# Designing an antibody Fv against a Treponema HPt domain

A helical surface that mixes charged and greasy side chains poses an awkward problem: a binder must cover the nonpolar parts without stripping water from charges it cannot pair. Here that surface belonged to an HPt domain-containing protein from an unclassified Treponema. Nothing was made or assayed, so every structure and binding effect below is a prediction.

Target: MTVKEVYEQTNSDYEDAMERLGSEKLISKYLLKFMDLTDYSDMINSIQIKDWDGGFKASHNLKGIALNMSFTELARSGSELCDTMRHGAPKTDISELVSKVSSDYKTIMNILEKYKEEM

Starting Fv: VH: QVQLVQSGAEVKKPGSSVKVSCKASGGSFSKYGIGWVRQAPGQGLEWMGVINPKLDYADYPQRFQGRVTITADESTATAYMELRSLRSDDTAVYYCARPLNRFALLGIYAYWGQGTLVTVSS VL: DIQMTQSPSSLSASVGDRVTITCRASDMDILDLNWYQHKPGEAPKLLIYSAEILQTGVPSRFSGSGSGTDFTLTINNLQPEDFATYYCQQTSFNSLSFGGGTKVEIK

This is the structural model for those sequences.
């Protein structure tokens, strides 16, 4: 599996990532390091215990990472969820937003696991 | 040619705030983040944070959370760094910097402003 | 936070010398490493990015190497204009930090 195929299979913006990061070698290094990040699990755990400051910080980090990697769907869903916790407890039910972020994240992780195995 | 021009030196009293400007020219302002770095006398370089207007993103290291606000005005291609509750150890040269890569949140700072000396004295 | 430790903190050298500066990350999580030159009264200047790539206009006597947590800046045939303070700088997904600097002084 190529770097370009990872972006195709995750509905993400390969050309934007190339413009930002400059080479497939560097993108590949970032893809492998993404798999070791704890921001997703930290976000989920914080929300479960209603630690909205922790949830905001973790989702803000996840948004930034998704933007830097040009993960289009995760950047969008992560931003929406992050905004709901910016000033404390969300004003509305966020369960659908959490499910969307989880789906976007797991899609990326599933493709990255295949990418790593095929190296 | 990319150029970053900063506002002039300032002398401030403890407890006040300072707002340093950084005007970009010779390139697309909104596609690049602007970072801020300071150097206190006898000290190394210290990152203060970043803004990327295109990506609707700003971030700061923990030690500056709550004291620093970085903003941008795209119509004038100008970034601003405001540091509040000034202390004598905030005396430093403050630099703005632009990354090499488009859309970068954190960057390889290829272009630097001339620096702004902020002196905090009682 | 990822801390970057530079060695030595200062060194004395003569024109024509080969000098080596090291930079060590506290954590394997860094994604990239950059080197800057900083002279009094001037802004920092990017020398090397991605550990080994020379910025446009930087003389070939500068070189960078390393991976993982250990990185090296080498200056061959040291010139009078190379007396400065040198900083490494890491990036990760959500952090950026500088090393403490290495001052290169004339012997």
């Amino acid at each position: 599996m190529t770097v370009k195929e990872v972006y195709e299979q995750t509905n993400s913006d390969y050309e934007d990532a190339m413009e930002r990061l400059g080479s497939e070698k560097l993108i590949s290094k970032y893809l492998l390091k993404f798999m070791d990040l704890t921001d997703y699990s930290d976000m989920i755990n914080s929300i479960q215990i209603k630690d909205w400051d922790g949830g905001f910080k973790a989702s803000h980090n996840l948004k930034g990472i998704a933007l830097n990697m040009s993960f289009t769907e995760l950047a969008r869903s992560g931003s929406e969820l992050c905004d709901t916790m910016r000033h404390g407890a969300p004003k509305t039910d966020i369960s659908e937003l959490v499910s969307k972020v989880s789906s976007d994240y797991k899609t990326i992780m599933n493709i990255l696991e295949k990418y790593k195995e095929e190296m | 040619q990319v150029q970053l021009v900063q506002s002039g030196a300032e002398v401030k009293k403890p407890g006040s705030s300072v707002k340093v400007s950084c005007k970009a020219s010779g390139g697309s302002f909104s596609k690049y983040g602007i970072g801020w770095v300071r150097q206190a006398p006898g000290q190394g370089l210290e990152w203060m944070g970043v803004i990327n207007p295109k990506l609707d993103y700003a971030d700061y290291p923990q030690r500056f959370q709550g004291r620093v606000t970085i903003t941008a005005d795209e119509s004038t291609a100008t970034a601003y760094m405001e540091l509040r509750s000034l202390r004598s150890d905030d005396t430093a040269v403050y630099y703005c910097a632009r990354p090499l890569n488009r859309f970068a949140l954190l960057g390889i700072y290829a272009y630097w402003g001339q620096g702004t000396l902020v002196t905090v004295s009682s | 936070d990822i801390q970057m430790t530079q060695s030595p903190s200062s060194l004395s050298a003569s024109v024509g010398d080969r000098v080596t500066i090291t930079c060590r990350a506290s954590d394997m999580d860094i994604l990239d490493l950059n080197w800057y030159q900083h002279k009094p009264g001037e802004a920092p200047k990017l020398l090397i990015y991605s550990a080994e790539i020379l910025q446009t206009g930087v003389p070939s006597r500068f070189s960078g190497s390393g991976s993982g947590t250990d990185f090296t800046l080498t200056i061959n045939n040291l010139q009078p204009e190379d007396f400065a303070t040198y900083y490494c700088q890491q990036t990760s997904f959500n952090s950026l930090s500088f090393g403490g600097g290495t001052k290169v002084e004339i012997k």

H: and L: mark the binder's heavy and light chains, each numbered sequentially; unprefixed residues are the target's. The starting design, the initial running best, could not be placed reliably on the target.

## Candidate 1

L:Asp32→Pro changed a CDR-L1 residue with no assignable contacts. Computed binding went down. The placement stayed uncertain, leaving no structural explanation.

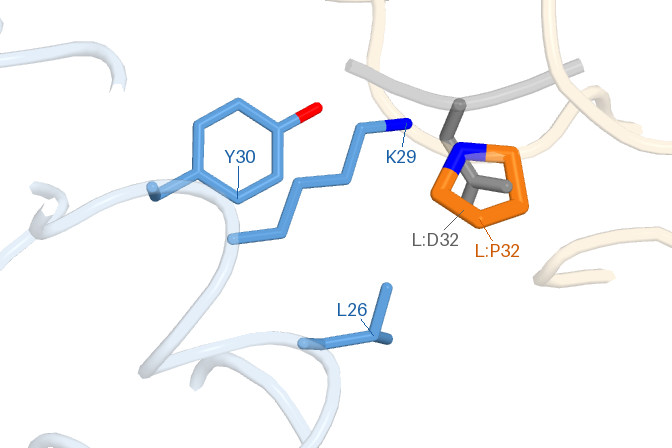
L:Asp32→Pro near Leu26, Lys29 and Tyr30, with the old side chain gray, the new one orange and target residues blue. In every panel, a dashed line is a polar contact in that particular model; the description keeps to bonds found in a majority of the models.

## Candidate 2

H:Leu55→Gly + H:Asp59→Ser + L:Asp29→Ile + L:Asn94→Lys altered CDR-H2, CDR-L1 and CDR-L3, where no partners were yet known. This was a poorer predicted binder. No dependable complex emerged, and no single edit could be blamed.

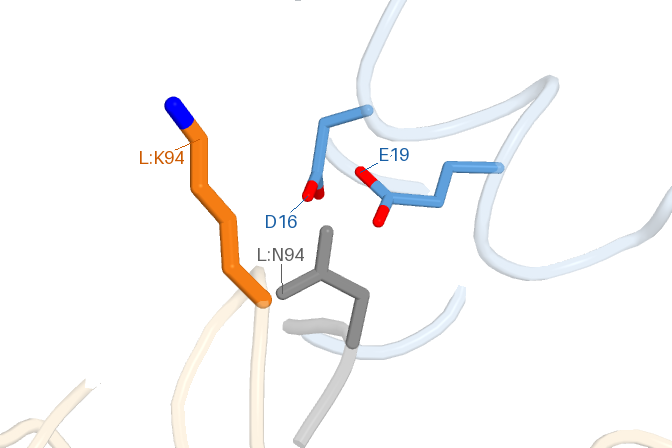
L:Asn94→Lys with Asp16 and Glu19, the old binder superposed on the new pose.

## Candidate 3

H:Tyr57→Lys swapped a CDR-H2 aromatic, its contacts undefined, for a flexible cation. Predicted affinity fell, and the model remained too uncertain to say why.

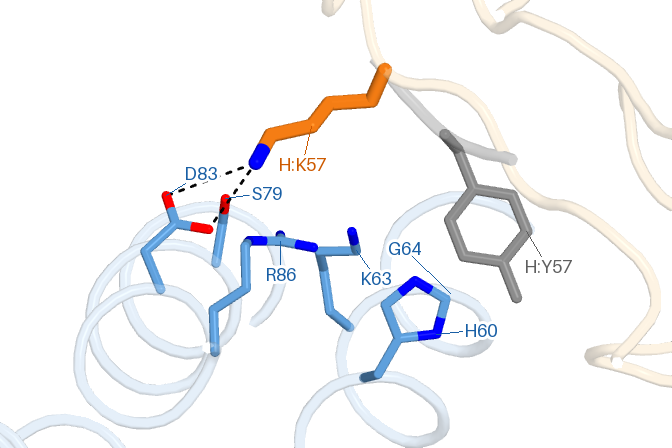
H:Tyr57→Lys with His60, Lys63, Gly64 and nearby target residues.

## Candidate 4

H:Phe103→Tyr added a hydroxyl to a CDR-H3 ring without established partners. The edit was predicted to be tolerated, but was not kept. H:Tyr103 showed a backbone hydrogen bond to Arg20, which needs no particular side chain.

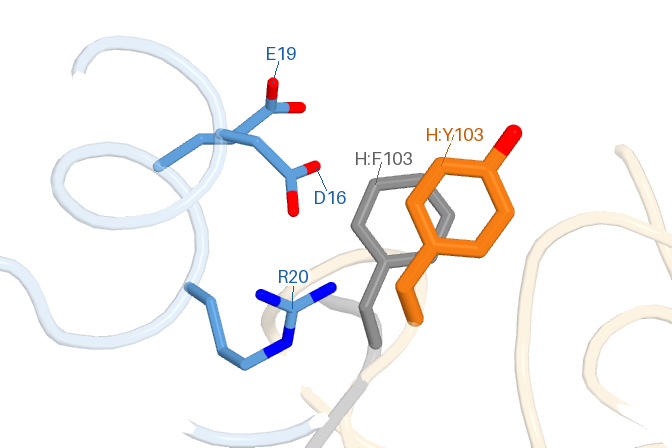
H:Phe103→Tyr beside Asp16, Glu19 and Arg20.

## Candidate 5

L:Leu31→Tyr enlarged a CDR-L1 residue whose contacts were unresolved. Computed binding hardly moved. The new ring lay against Tyr30, apparently to little benefit, and leucine stayed.

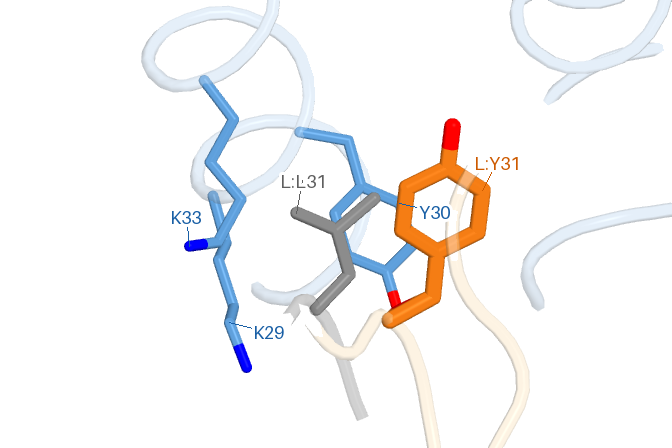
L:Leu31→Tyr beside Lys29, Tyr30 and Lys33.

## Candidate 6

L:Ile30→Asp put a charge in place of a CDR-L1 hydrophobe with no known partner. It was predicted to weaken binding. Without a trustworthy placement, the cause remained open.

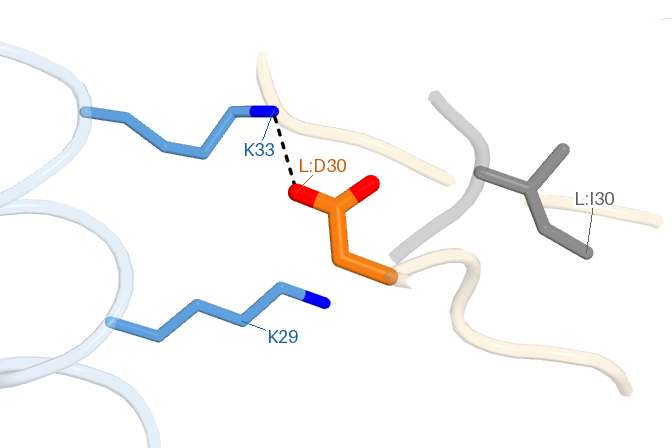
L:Ile30→Asp with Lys29 and Lys33, the old binder superposed on the new pose.

## Candidate 7

H:Tyr57→Asp made the still unplaced CDR-H2 tyrosine short and acidic. This was predicted to be damaging. The complex stayed ill defined, but with both charges disfavored, the ring itself may have mattered.

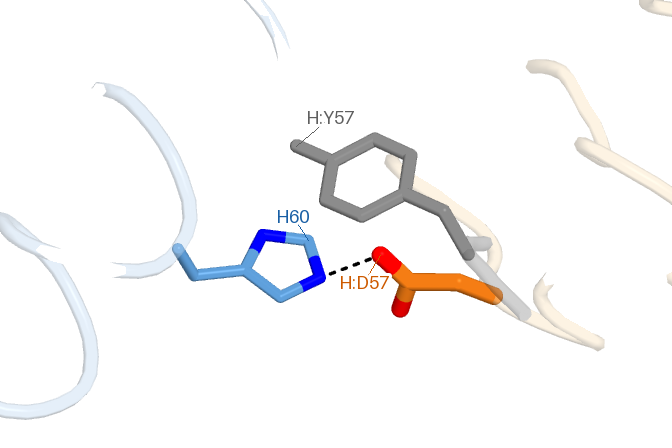
H:Tyr57→Asp with His60, the old binder superposed on the new pose.

## Candidate 8

H:Phe103→Tyr + L:Asp32→Gln + L:Phe93→Met + L:Asn94→Arg changed residues that all lacked reliable contacts. Predicted affinity rose, and this became the running best.

L:Met93 settled among Tyr30, Lys33, Phe34, Leu37, Ile65 and Met69, a largely nonpolar patch suited to a pliable hydrophobe. L:Arg94 formed a salt bridge with Asp39 and lay along Asn61 and Ile65. L:Gln32 met Leu26, and H:Tyr103 again bonded to Arg20 through its backbone. Since that tyrosine alone had been neutral, the light-chain edits probably contributed, though none was isolated.

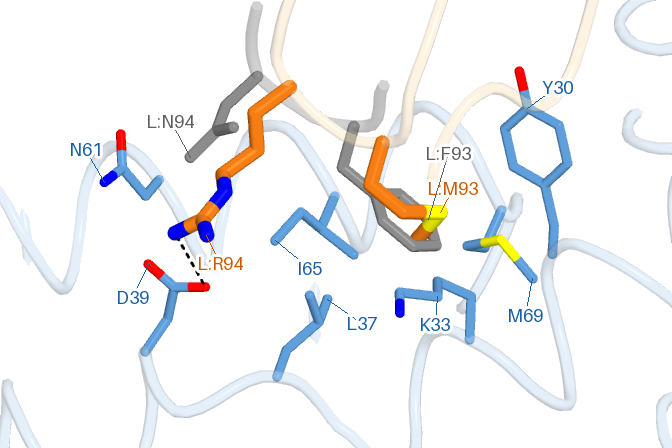
L:Phe93→Met + L:Asn94→Arg among Tyr30, Lys33, Leu37, Asp39, Asn61, Ile65 and Met69.

## Candidate 9

H:Tyr103→Gly removed the side chain from the residue whose backbone bonded to Arg20. The result was a better predicted binder and was carried forward. The hydrogen bond survived, suggesting that the ring was dispensable and that glycine let the loop fit more easily.

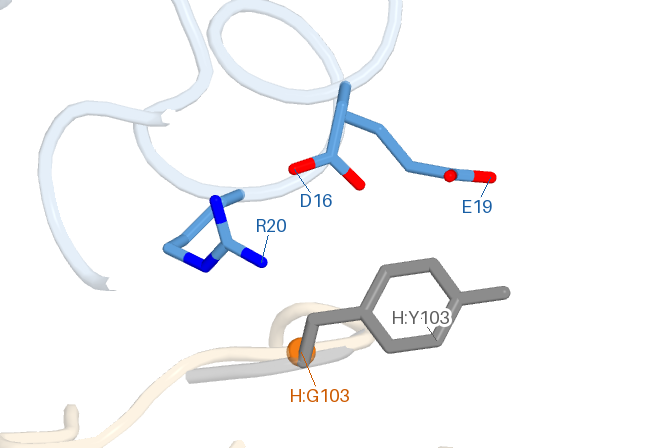
H:Tyr103→Gly beside Asp16, Glu19 and Arg20.

## Candidate 10

H:Ala104→Leu enlarged a CDR-H3 residue that only grazed Arg20. Computed binding dropped. Leucine made fuller contact with the arginine, but perhaps crowded it or screened its charge from water.

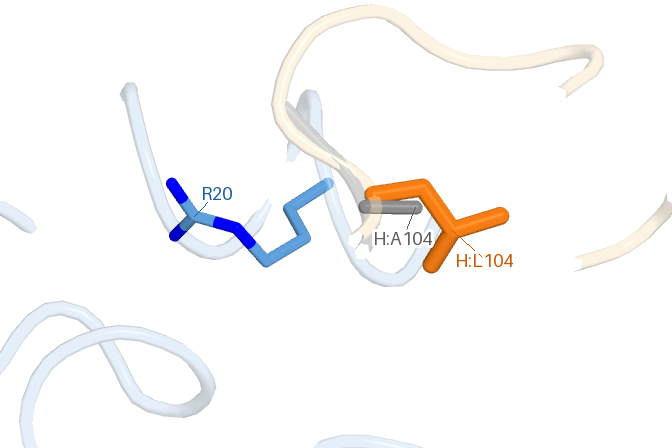
H:Ala104→Leu beside Arg20.

## Candidate 11

H:Leu55→Glu placed an acid where the CDR-H2 leucine rested against Leu67. Predicted affinity declined.

The glutamate still touched Leu67 and gained a salt bridge with Arg20, while H:Asn101 bonded to the Glu19 backbone. However, L:Leu31 lost its backbone hydrogen bond to Lys29, L:Gln32 left Leu26, and L:Met93 traded Lys33 for Ile65. The new ion pair may have pulled the Fv away from its light-chain contacts.

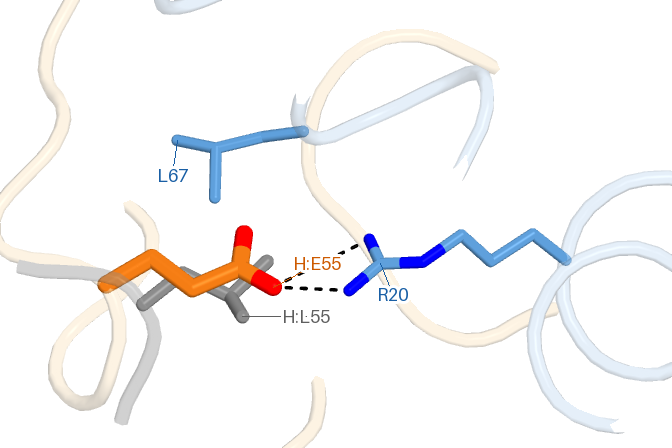
H:Leu55→Glu with Arg20 and Leu67.

## Candidate 12

H:Arg102→Pro replaced a CDR-H3 arginine that lay against Glu19 and formed a salt bridge with it. The edit was predicted to be advantageous and joined the running best. Proline kept the contact without the charge. Stiffening the loop was plausibly worth more than an ion pair competing with water.

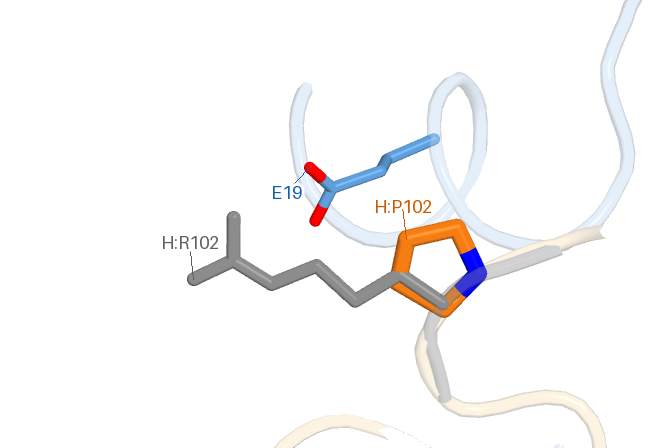
H:Arg102→Pro beside Glu19.

## Candidate 13

H:Lys31→Ser + H:Pro102→Arg + H:Leu105→Ile + L:Met93→Phe came together. Beforehand, H:Lys31 in CDR-H1 paired with Glu19, H:Pro102 touched Glu19, H:Leu105 touched Asn68, and L:Met93 occupied the nonpolar patch. The combination was a poorer predicted binder.

H:Ser31 held no lasting contact, H:Arg102 regained its salt bridge, H:Ile105 added Leu67, and L:Phe93 added Ile65. Giving up the proline probably cost something, judging from candidate 12, but the other edits could not be separated.

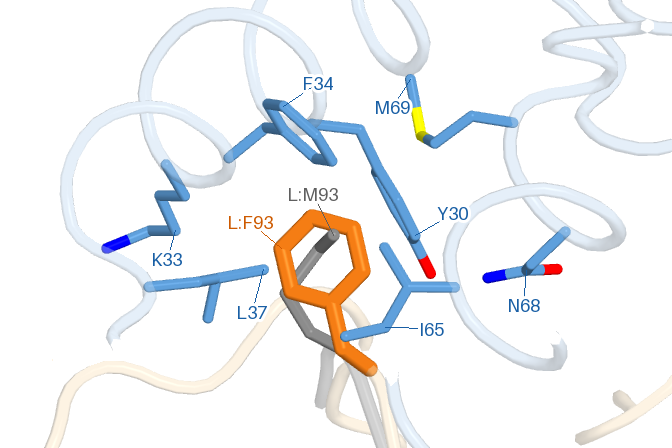
L:Met93→Phe among Tyr30, Lys33, Phe34, Leu37, Ile65, Asn68 and Met69.

## Candidate 14

L:Thr91→Ile made a CDR-L3 residue at the fringe of Tyr30 more hydrophobic. It was predicted to strengthen binding and was retained. Isoleucine itself still only brushed Tyr30, but L:Gln32 gained a hydrogen bond to that tyrosine and H:Leu105 reached Gly64. The benefit was probably indirect, through better seating of neighboring loops.

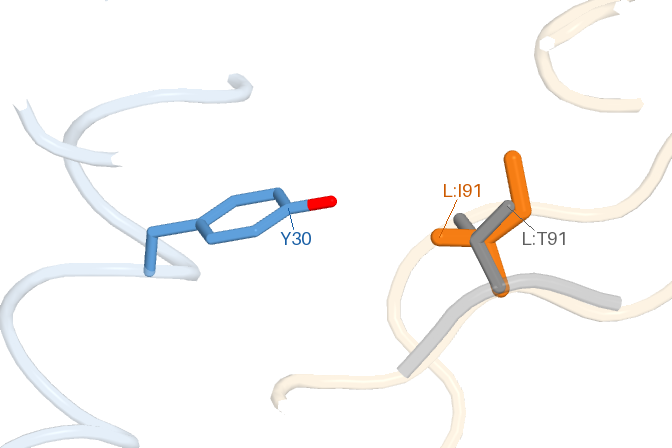
L:Thr91→Ile beside Tyr30.

## Candidate 15

H:Asn101→Glu changed a CDR-H3 residue that lay against Arg20 and hydrogen-bonded to its backbone. Computed binding went down. Glutamate kept the contact, but lost the bond and formed no salt bridge. Unlike an amide, a carboxylate cannot donate to a backbone carbonyl, which may explain the loss.

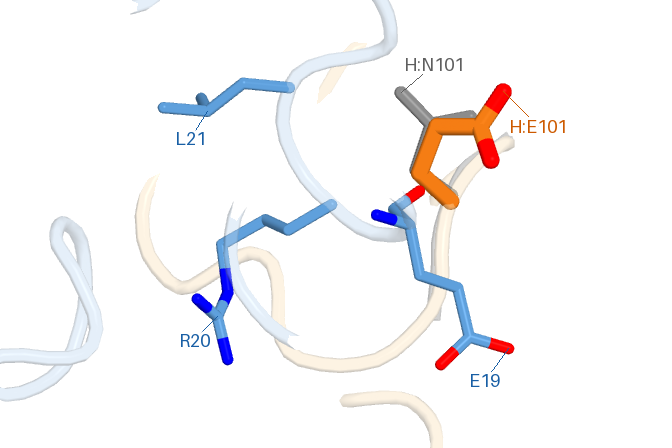
H:Asn101→Glu with Glu19, Arg20 and Leu21.

## Candidate 16

H:Asp56→Asn neutralized a CDR-H2 residue whose backbone bonded to Lys63. Predicted affinity was essentially unchanged, and aspartate stayed. The bond persisted, so the charge seemed to matter little.

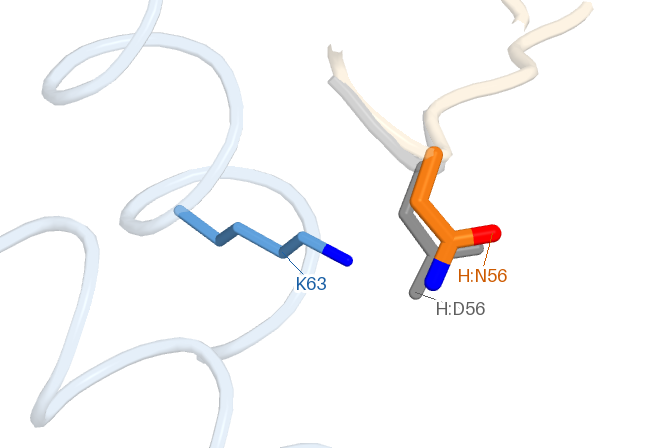
H:Asp56→Asn beside Lys63.

## Candidate 17

H:Tyr57→Leu + H:Ala58→Leu + H:Asp59→Asn + L:Arg94→Leu altered CDR-H2 and CDR-L3. H:Tyr57 had spanned His60, Lys63, Gly64 and Leu67; H:Ala58 bonded to His60 through its backbone; H:Asp59 skimmed His60; and L:Arg94 paired with Asp39 while touching Asn61 and Ile65. The set was predicted to be damaging.

H:Leu57 retained only Gly64, H:Leu58 lost the hydrogen bond, and H:Asn59 had no steady partner. L:Leu94 kept Asn61 and Ile65 but forfeited the salt bridge. Elsewhere, H:Leu105 left Gly64 and L:Met93 left Phe34. Any of these losses could have contributed.

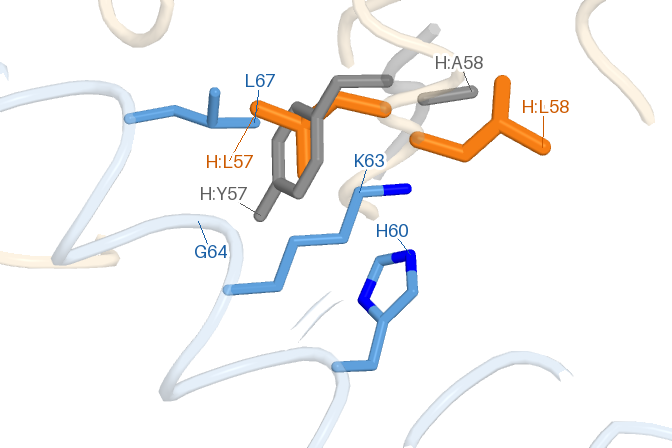
H:Tyr57→Leu + H:Ala58→Leu with His60, Lys63, Gly64 and Leu67.

## The overall best

Candidate 14 was the overall best, a far better predicted binder than the start, with a confidently modelled interface. It carried H:Arg102→Pro + H:Phe103→Gly + L:Asp32→Gln + L:Thr91→Ile + L:Phe93→Met + L:Asn94→Arg.

Final Fv: VH: QVQLVQSGAEVKKPGSSVKVSCKASGGSFSKYGIGWVRQAPGQGLEWMGVINPKLDYADYPQRFQGRVTITADESTATAYMELRSLRSDDTAVYYCARPLNPGALLGIYAYWGQGTLVTVSS VL: DIQMTQSPSSLSASVGDRVTITCRASDMDILQLNWYQHKPGEAPKLLIYSAEILQTGVPSRFSGSGSGTDFTLTINNLQPEDFATYYCQQISMRSLSFGGGTKVEIK

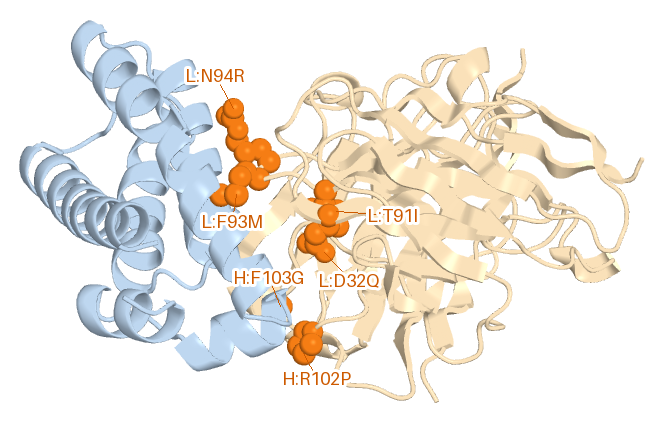
The final complex, with the target pale blue, the binder pale orange and side chains that differ from the start as orange spheres.

## What this target wants

On the light chain, the predictions favored a hydrophobe at L:93 for the patch around Tyr30, Phe34, Leu37 and Ile65, with L:Arg94 reaching Asp39, although neither was tested alone. Nonpolar L:Ile91 appeared to support polar L:Gln32 at Tyr30. L:Leu31 lay across Lys29, Tyr30 and Lys33, and Lys33 was also held by L:Asp29 and the L:Met28 backbone.

Against Glu19 and Arg20, they favored a compact CDR-H3: an amide at H:101, proline at H:102, glycine at H:103 and a small residue at H:104. Along the helix from His60 to Asn68, the preferred design used an aromatic at H:57, leucines at H:55 and H:105, and backbone hydrogen bonds from H:56 and H:58.

The predictions argued against charge at H:57, acids at H:55, H:101 or L:30, proline at L:32, and bulk at H:103 or H:104. Salt bridges were no guarantee: computed binding fell when one was added to Arg20 and rose when one to Glu19 was given up.